The target is the N-terminal domain of a bacterial BRO family protein.

Target sequence: MAKKEVITYSQQTFENIKHTDENGTEFWYARELQKALEYTEYGKFLPVIKKAIEACRKTGFDEGNHFAHVSEMVNIGSGAERKMDSYKLSRYACYLIVMNGDPRKEVIALGQTYFAVKTRQNEI

Starting nanobody, numbered sequentially along the chain: QVQLVETGGGLVQPGGSLRLSCTASGFTFDIYAMNWVRQAPGKGLEWLSGITGVRGSAYYADSVKGRFTISRDNAKNTLYLQMNSLQPDDTAVYFCAKDRLEGGGIDFSPMYFDYWGQGTQVTVSS

In silico complex, binder last:
Amino acid sequence: MAKKEVITYSQQTFENIKHTDENGTEFWYARELQKALEYTEYGKFLPVIKKAIEACRKTGFDEGNHFAHVSEMVNIGSGAERKMDSYKLSRYACYLIVMNGDPRKEVIALGQTYFAVKTRQNEI
Amino acid sequence: QVQLVETGGGLVQPGGSLRLSCTASGFTFDIYAMNWVRQAPGKGLEWLSGITGVRGSAYYADSVKGRFTISRDNAKNTLYLQMNSLQPDDTAVYFCAKDRLEGGGIDFSPMYFDYWGQGTQVTVSS
């Protein structure tokens, strides 16, 4: 796949998992972003979220607006589901997450481009 | 090697307070839900409280809500249980337990806890 085609495909992936609430505010679910950023285990993604929360807190922004706690039903195998802790993420939260992601993953760089281009317009 | 070590138990008079600590090692503490479970003499396990990973949400059993407060210090790999207004019925061995899944469930079933401490005795007596 050509480099330009990979970038376009990855940007479509991030856009395809974007959700909009009733007020028109965009958000992303953490477990969907996890998969888009190619983290196979949530346990390897959670430390990245933690670092993003710390970065948000250090800048003086209200982390609650950016990293809202929610619950999700998650398939744990064999048809079983568990009600699990999760996050609704703002665009700014997603930007902080990709800035703290594994730099060896090409998709992290693509996410940085996707979230950074629009983050300057939506930064609060 | 995962280890959970409870401390802070002891003898206390009715109406008194104790603070339990659970020091964790051998795993990435801050991404797992942590729980307190107790076992009174001759009784089964009773889940008391849980706190989700990464500065998460706290949950309580009705029997302790308003009297007990769960907290965690991820920098010290330590889980806490502040117990106030203790009564003789709170006499039990208190266990710290780790949820097996990252992030942790909010269904709080002990069947999902993969590692347990040795427990610390709390005795509430006149």
């Amino acid at each position: 796949m050509a480099k330009k085609e990979v970038i376009t495909y990855s940007q479509q992936t991030f856009e395809n998992i974007k959700h909009t609430d009733e007020n028109g505010t965009e958000f992303w679910y953490a477990r969907e972003l996890q998969k888009a950023l190619e983290y196979t285990e949530y346990g390897k993604f959670l430390p990245v979220i933690k670092k993003a929360i710390e970065a948000c807190r250090k800048t003086g922004f209200d982390e609650g607006n950016h990293f809202a706690h929610v619950s999700e039903m998650v398939n744990i195998g064999s048809g079983a589901e568990r009600k699990m802790d999760s996050y609704k993420l703002s665009r700014y939260a997603c930007y902080l997450i990709v800035m703290n992601g594994d730099p060896r993953k090409e998709v992290i760089a693509l996410g940085q481009t996707y979230f950074a281009v629009k983050t300057r317009q939506n930064e609060i | 090697q995962v280890q959970l070590v409870e401390t802070g138990g002891g003898l206390v008079q009715p109406g008194g307070s104790l603070r339990l600590s659970c020091t964790a090692s051998g795993f990435t503490f801050d991404i797992y839900a942590m729980n307190w479970v107790r076992q009174a003499p001759g009784k089964g396990l009773e889940w008391l409280s849980g706190i989700t990973g990464v500065r998460g949400s706290a949950y309580y059993a009705d029997s302790v809500k308003g009297r007990f407060t769960i907290s965690r210090d991820n920098a010290k790999n330590t889980l806490y249980l502040q117990m106030n207004s203790l009564q003789p019925d709170d006499t039990a061995v208190y266990f710290c337990a780790k949820d097996r899944l990252e992030g942790g469930g909010i269904d709080f079933s002990p069947m999902y806890f993969d590692y347990w401490g040795q427990g610390t005795q709390v005795t509430v007596s006149s």

All structures and binding outcomes here are predictions from modelled interfaces, not measurements.

The first mutant, T52R in the nanobody's CDR2, was strongly disfavored by the calculation. Thr52 had rested against the target's Asp85, and with arginine the model found no reliable binding arrangement. Arginine might seem a natural partner for aspartate, but it was probably too long for the space.

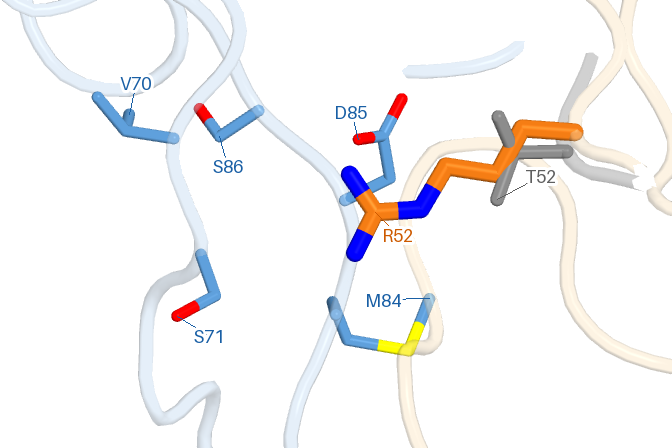
T52R laid onto the parent's pose near target Ser71, Met84 and Asp85, with the old side chain gray, the new one orange and target residues blue. Each close-up shows one of several predicted models, with close polar atoms joined by dashes; a bond that most other predictions lack is treated as absent in the text.

S57R, also in CDR2, was a predicted gain and became the parent for subsequent mutants. Serine had only grazed target His69, whereas arginine lay against it, and the binder's Arg55 picked up contact with target Ile53. Either change could have contributed.

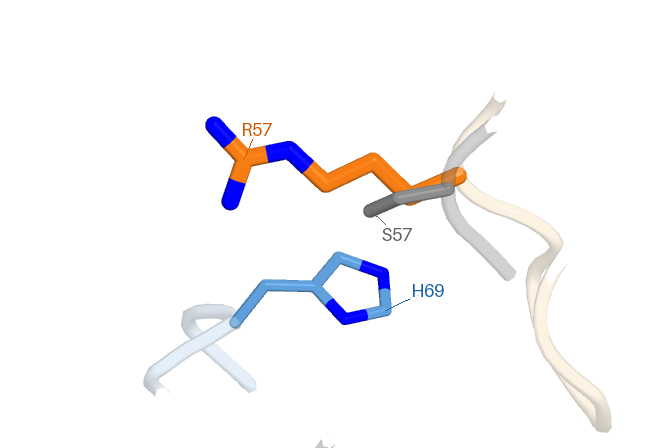
S57R beside target His69.

Combining R55M in CDR2 with E102P in CDR3 was predicted to be helpful, and both were carried forward. Arg55 had touched target Ile53, Glu63 and His69, while methionine settled against Ile53 and Tyr87, suitable neighbors for a nonpolar side chain. Proline kept the glutamate's contact with target Gly43 and may have stiffened the loop. The pair's effects could not be separated here.

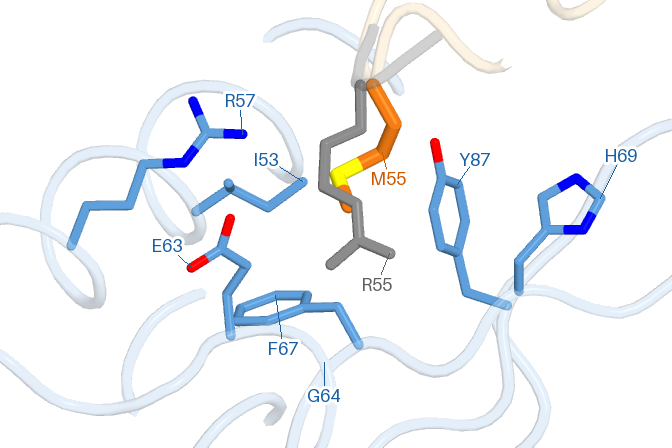
R55M among target Ile53, Glu63, His69 and Tyr87.

M55R with P102V gave a large predicted loss. The restored arginine kept target Ile53, traded Tyr87 for His69 and hydrogen-bonded to the backbone of Phe67. Valine reached target Tyr42 and Leu46 as well as Gly43. These contacts do not explain the loss, though giving up proline's constraint on the backbone might.

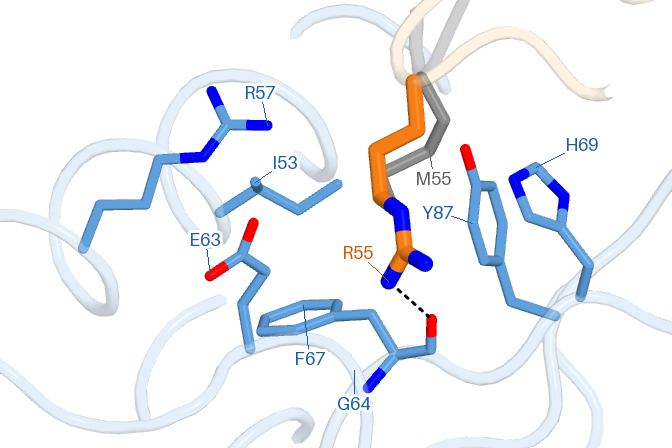
M55R near target Ile53, Phe67, His69 and Tyr87.

The CDR3 double mutant R100E and Y112D was far less likely to bind, by the model. Arg100 had hardly reached target Ile76, but Tyr112 had lain against both Ile76 and Arg82. The mutant could not be placed with confidence. Losing the aromatic ring is a plausible cause, although the pair also made the loop considerably more negative.

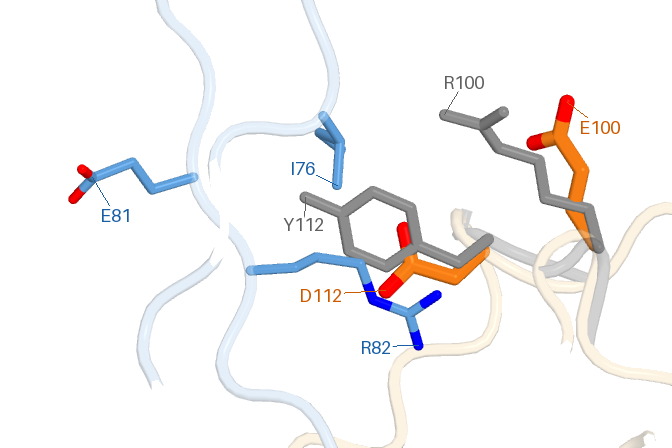
Y112D and R100E overlaid on the parent's pose near target Ile76, Glu81 and Arg82.

G105S in CDR3 was predicted to be very harmful. Gly105 only skimmed the target strand running through Arg82, Lys83 and Met84, yet serine left no convincing complex. Glycine fits tight spaces and adopts backbone angles that other residues resist, so it can matter while touching very little.

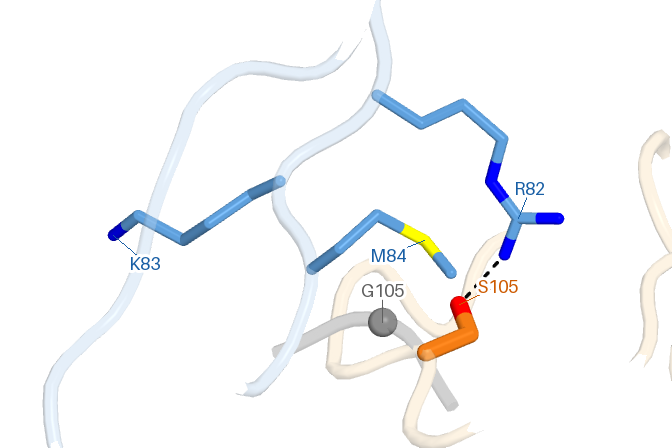
G105S alongside target Arg82, Lys83 and Met84.

The calculation disfavored D30S in CDR1. Asp30 had formed a salt bridge with Lys50 on a target helix. Serine still touched that lysine but could not pair with its charge, which suggests that the charge was the useful part.

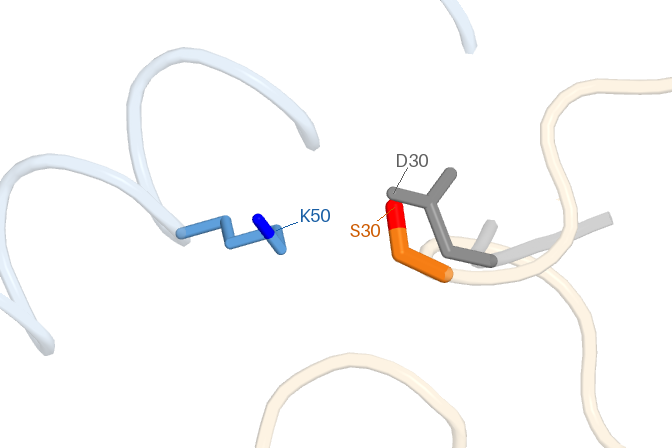
D30S next to target Lys50.

G105L brought a large predicted loss. The glycine's light contact with target Arg82, Lys83 and Met84 gave way to an uncertain placement of the whole nanobody. A hydrophobic side chain fared like the polar serine, pointing to space or backbone shape as the constraint.

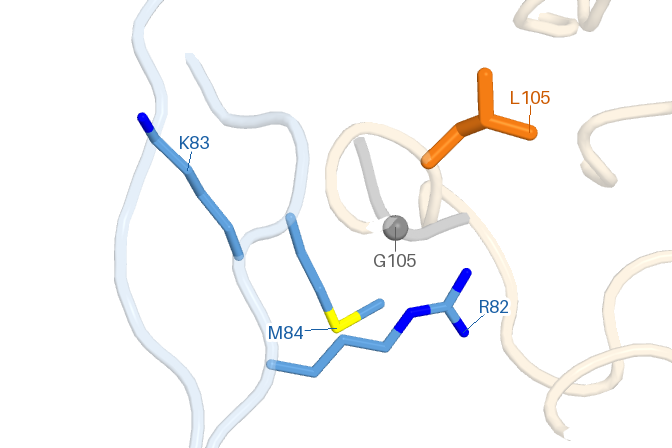
G105L by target Arg82, Lys83 and Met84.

Together, V54T in CDR2 and I106T in CDR3 were predicted to be harmless, with no clear gain, so the parent stayed. Thr54, similar in shape to valine, kept the contacts with target Leu46 and Lys50. Thr106 packed less against target Lys83 than isoleucine had, but preserved the backbone hydrogen bond to it and added a hydrogen bond to Ser71. The binder's Asp107 also lost its packing against target Arg82. The gains and losses may have cancelled.

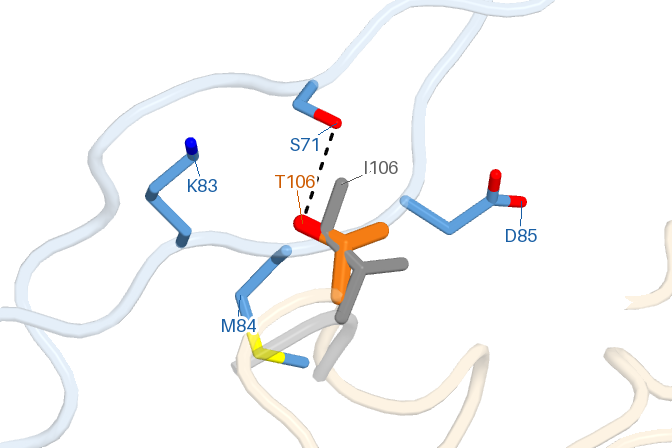
I106T with target Ser71, Lys83, Met84 and Asp85.

Pairing T52K in CDR2 with G103F in CDR3 made the nanobody much less likely to bind, by the model. Thr52 had contacted target Asp85, and Gly103 had sat at the fringe of Tyr42, Leu46 and Asp85. No trustworthy complex emerged with the larger residues. Lysine may have repeated arginine's trouble at position 52, but either mutation could have caused crowding.

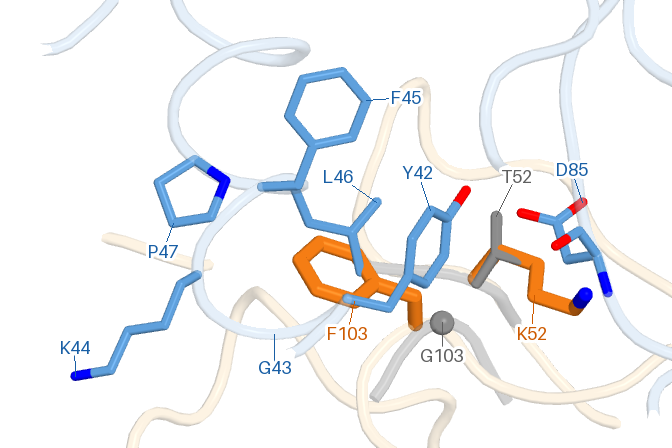
G103F and T52K superimposed on the parent's pose near target Tyr42, Leu46 and Asp85.

I31F in CDR1 was heavily disfavored by the calculation. Isoleucine had nestled against Gly43, Leu46 and Pro47 on the target's helical surface, while phenylalanine touched only Pro47. Both are hydrophobic, so the branched shape probably fitted where a flat ring did not.

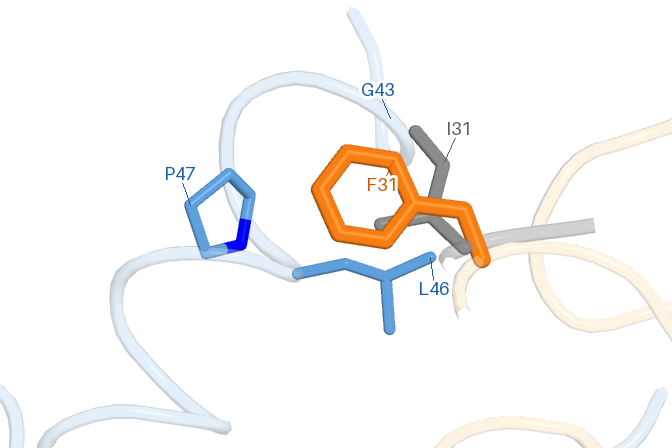
I31F at target Gly43, Leu46 and Pro47.

For G105D, the predicted loss was large. Although the glycine had lain near the target's positive Arg82 and Lys83, an aspartate there produced no dependable binding arrangement. Polar, hydrophobic and acidic replacements had now behaved alike, strengthening the case that this position needs glycine.

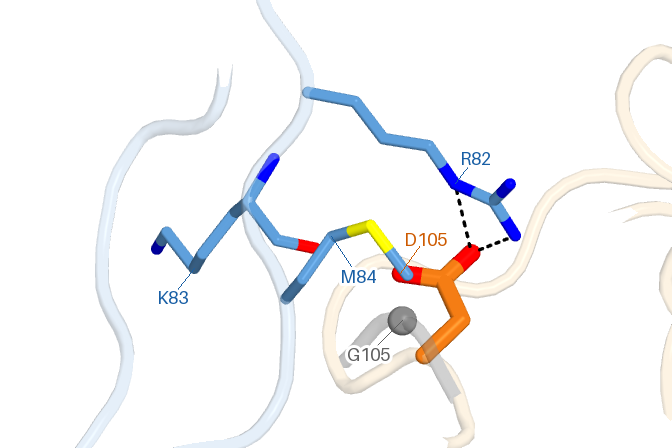
G105D near target Arg82, Lys83 and Met84.

The neighboring mutation G104E was predicted to be severely harmful. Glutamate retained the glycine's backbone hydrogen bond with target Asp85 and added packing against Leu46 and Asp85, but it brought two negative charges together. The binder's Val54 and Met55 gained contacts around target Lys50, while Asp30 lost its salt bridge and Ile31 lost target Leu46 and Pro47. Repulsion or bulk may have shifted the nanobody at the expense of CDR1.

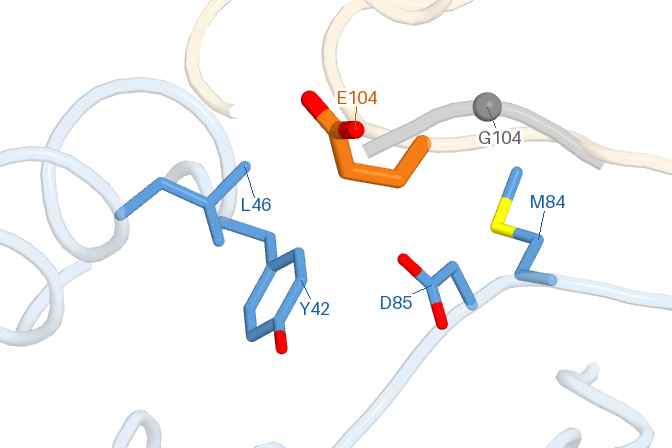
G104E among target Tyr42, Leu46, Met84 and Asp85.

A mutant carrying L101F and D107W in CDR3 was less likely to bind, by the model. Phenylalanine kept leucine's contacts with target Ile76 and Met84. Tryptophan spread over target Met73, Arg82 and Lys83 and hydrogen-bonded through its backbone to Arg82, but the aspartate's salt bridge to that arginine was gone. The binder's Thr52 also left target Asp85. The lost charge pair is a reasonable suspect, though neither mutation was tested alone.

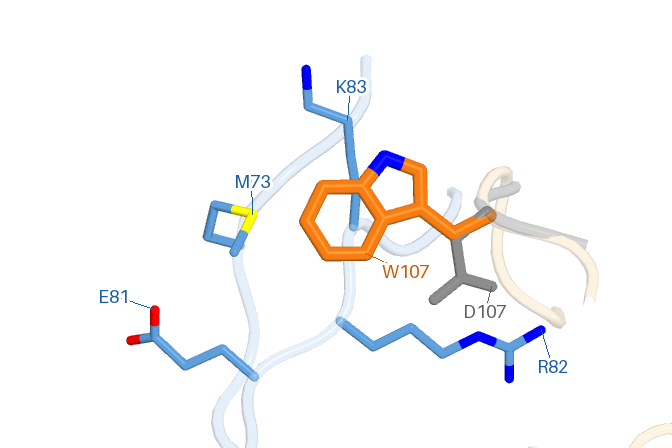
D107W with target Met73, Glu81, Arg82 and Lys83.

R57G in CDR2 was predicted to be neutral, and the parent kept its arginine. Glycine gave up nearly all contact with target His69, while the binder's Met55 gained target Phe67. That may have compensated, and it cautions against crediting the earlier S57R gain solely to the His69 contact.

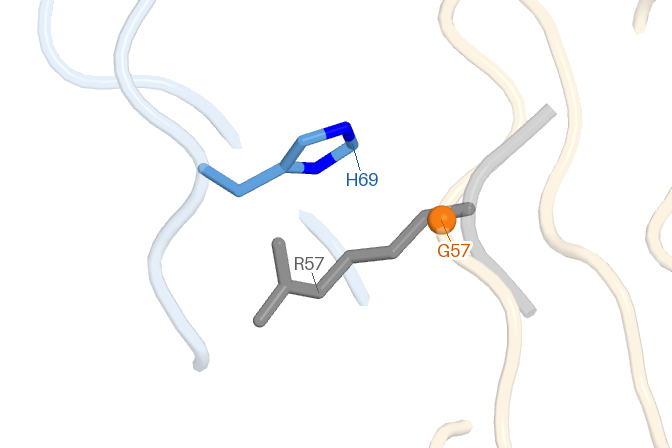
R57G beside target His69.

T52S and G104A together came out as a predicted loss. Serine did not hold the threonine's contact with target Asp85, while alanine preserved the backbone hydrogen bond to that residue. Elsewhere, the binder's Leu101 lost target Ile76, and Asp107 gained a hydrogen bond to the backbone of target Lys83. Removing one methyl group or adding the other may have disturbed the fit.

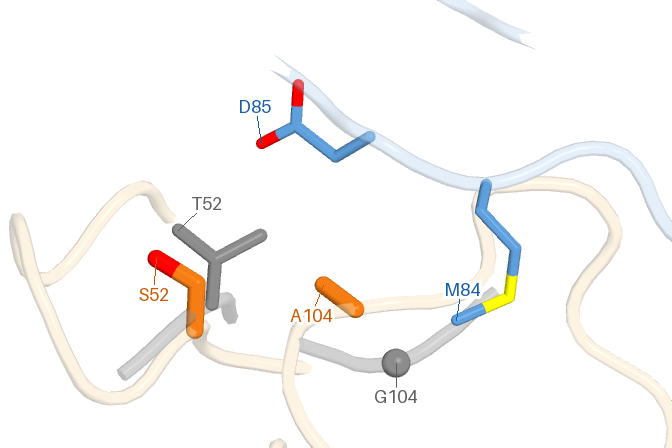
G104A and T52S near target Met84 and Asp85.

The calculation favored I106M in CDR3, which became the new parent. Methionine kept the backbone hydrogen bond with target Lys83 and the packing against Lys83 and Asp85, while exchanging Ser71 for His69 and Met84. Its longer, flexible side chain probably suited this strand surface better, even though the binder's Thr52 lost contact with Asp85.

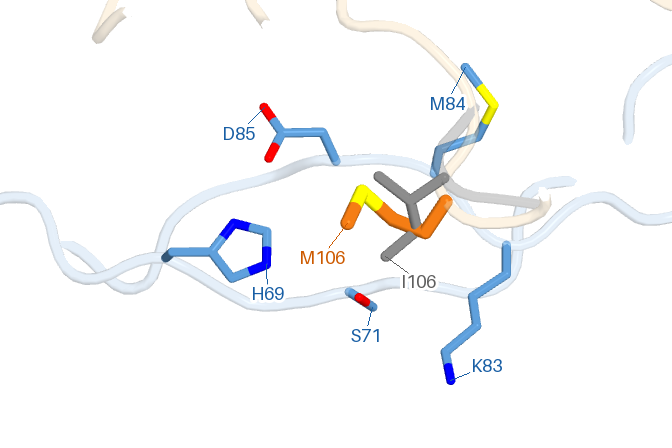
I106M among target His69, Ser71, Lys83, Met84 and Asp85.

On its own, M55R made little predicted difference and was not kept. Arginine retained methionine's contacts with target Ile53 and Tyr87, added Glu63 and His69, and hydrogen-bonded to His69 and Tyr87. The binder's Thr52 also regained target Asp85. The cost of partly burying a charge may have offset these additions. This result hints that position 102 drove the earlier paired outcomes, although the parent had since changed.

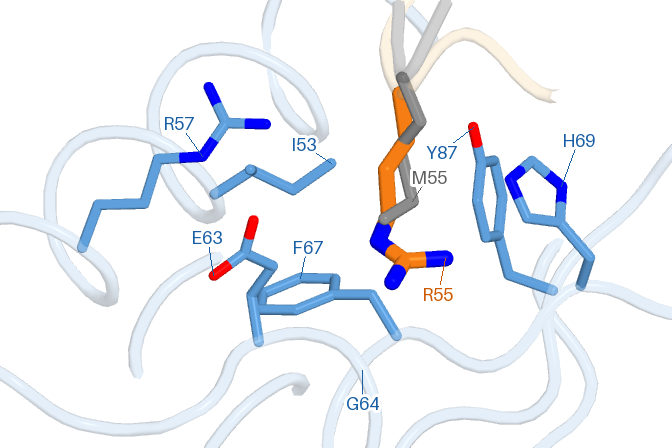
M55R surrounded by target Ile53, Glu63, His69 and Tyr87.

The best design overall carried R55M, S57R, E102P and I106M. It was far more likely to bind than the start, by the model, with moderate confidence in the predicted interface.

Final sequence: QVQLVETGGGLVQPGGSLRLSCTASGFTFDIYAMNWVRQAPGKGLEWLSGITGVMGRAYYADSVKGRFTISRDNAKNTLYLQMNSLQPDDTAVYFCAKDRLPGGGMDFSPMYFDYWGQGTQVTVSS

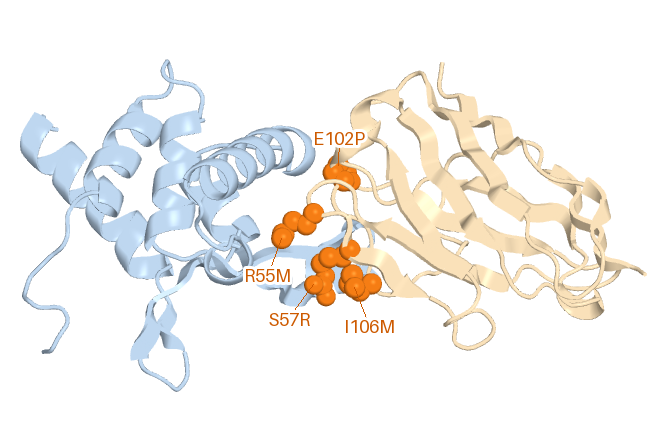
The final complex, with the target pale blue, the nanobody pale orange and side chains that differ from the start as orange spheres.

The predictions favor a binder whose CDR3 runs along the target strand from Arg82 to Asp85, with backbone hydrogen bonds from binder positions 104 and 106. They prefer glycine at 104 and especially 105, methionine at 106 and probably proline at 102. Around that strand, the favored designs kept acidic Asp99 and Asp107 paired with target Arg82, and Leu101 and Tyr112 against target Ile76, though none was tested individually.

On the helical side, the model favors an acid at binder position 30 for target Lys50, and a branched aliphatic residue at 31 for target Gly43, Leu46 and Pro47. Binder positions 54, 55 and 57 appear more forgiving. The predictions argue against long basic residues at 52, an aromatic ring at 31, an acid at 104 beside target Asp85, and any of the tested side chains at 105.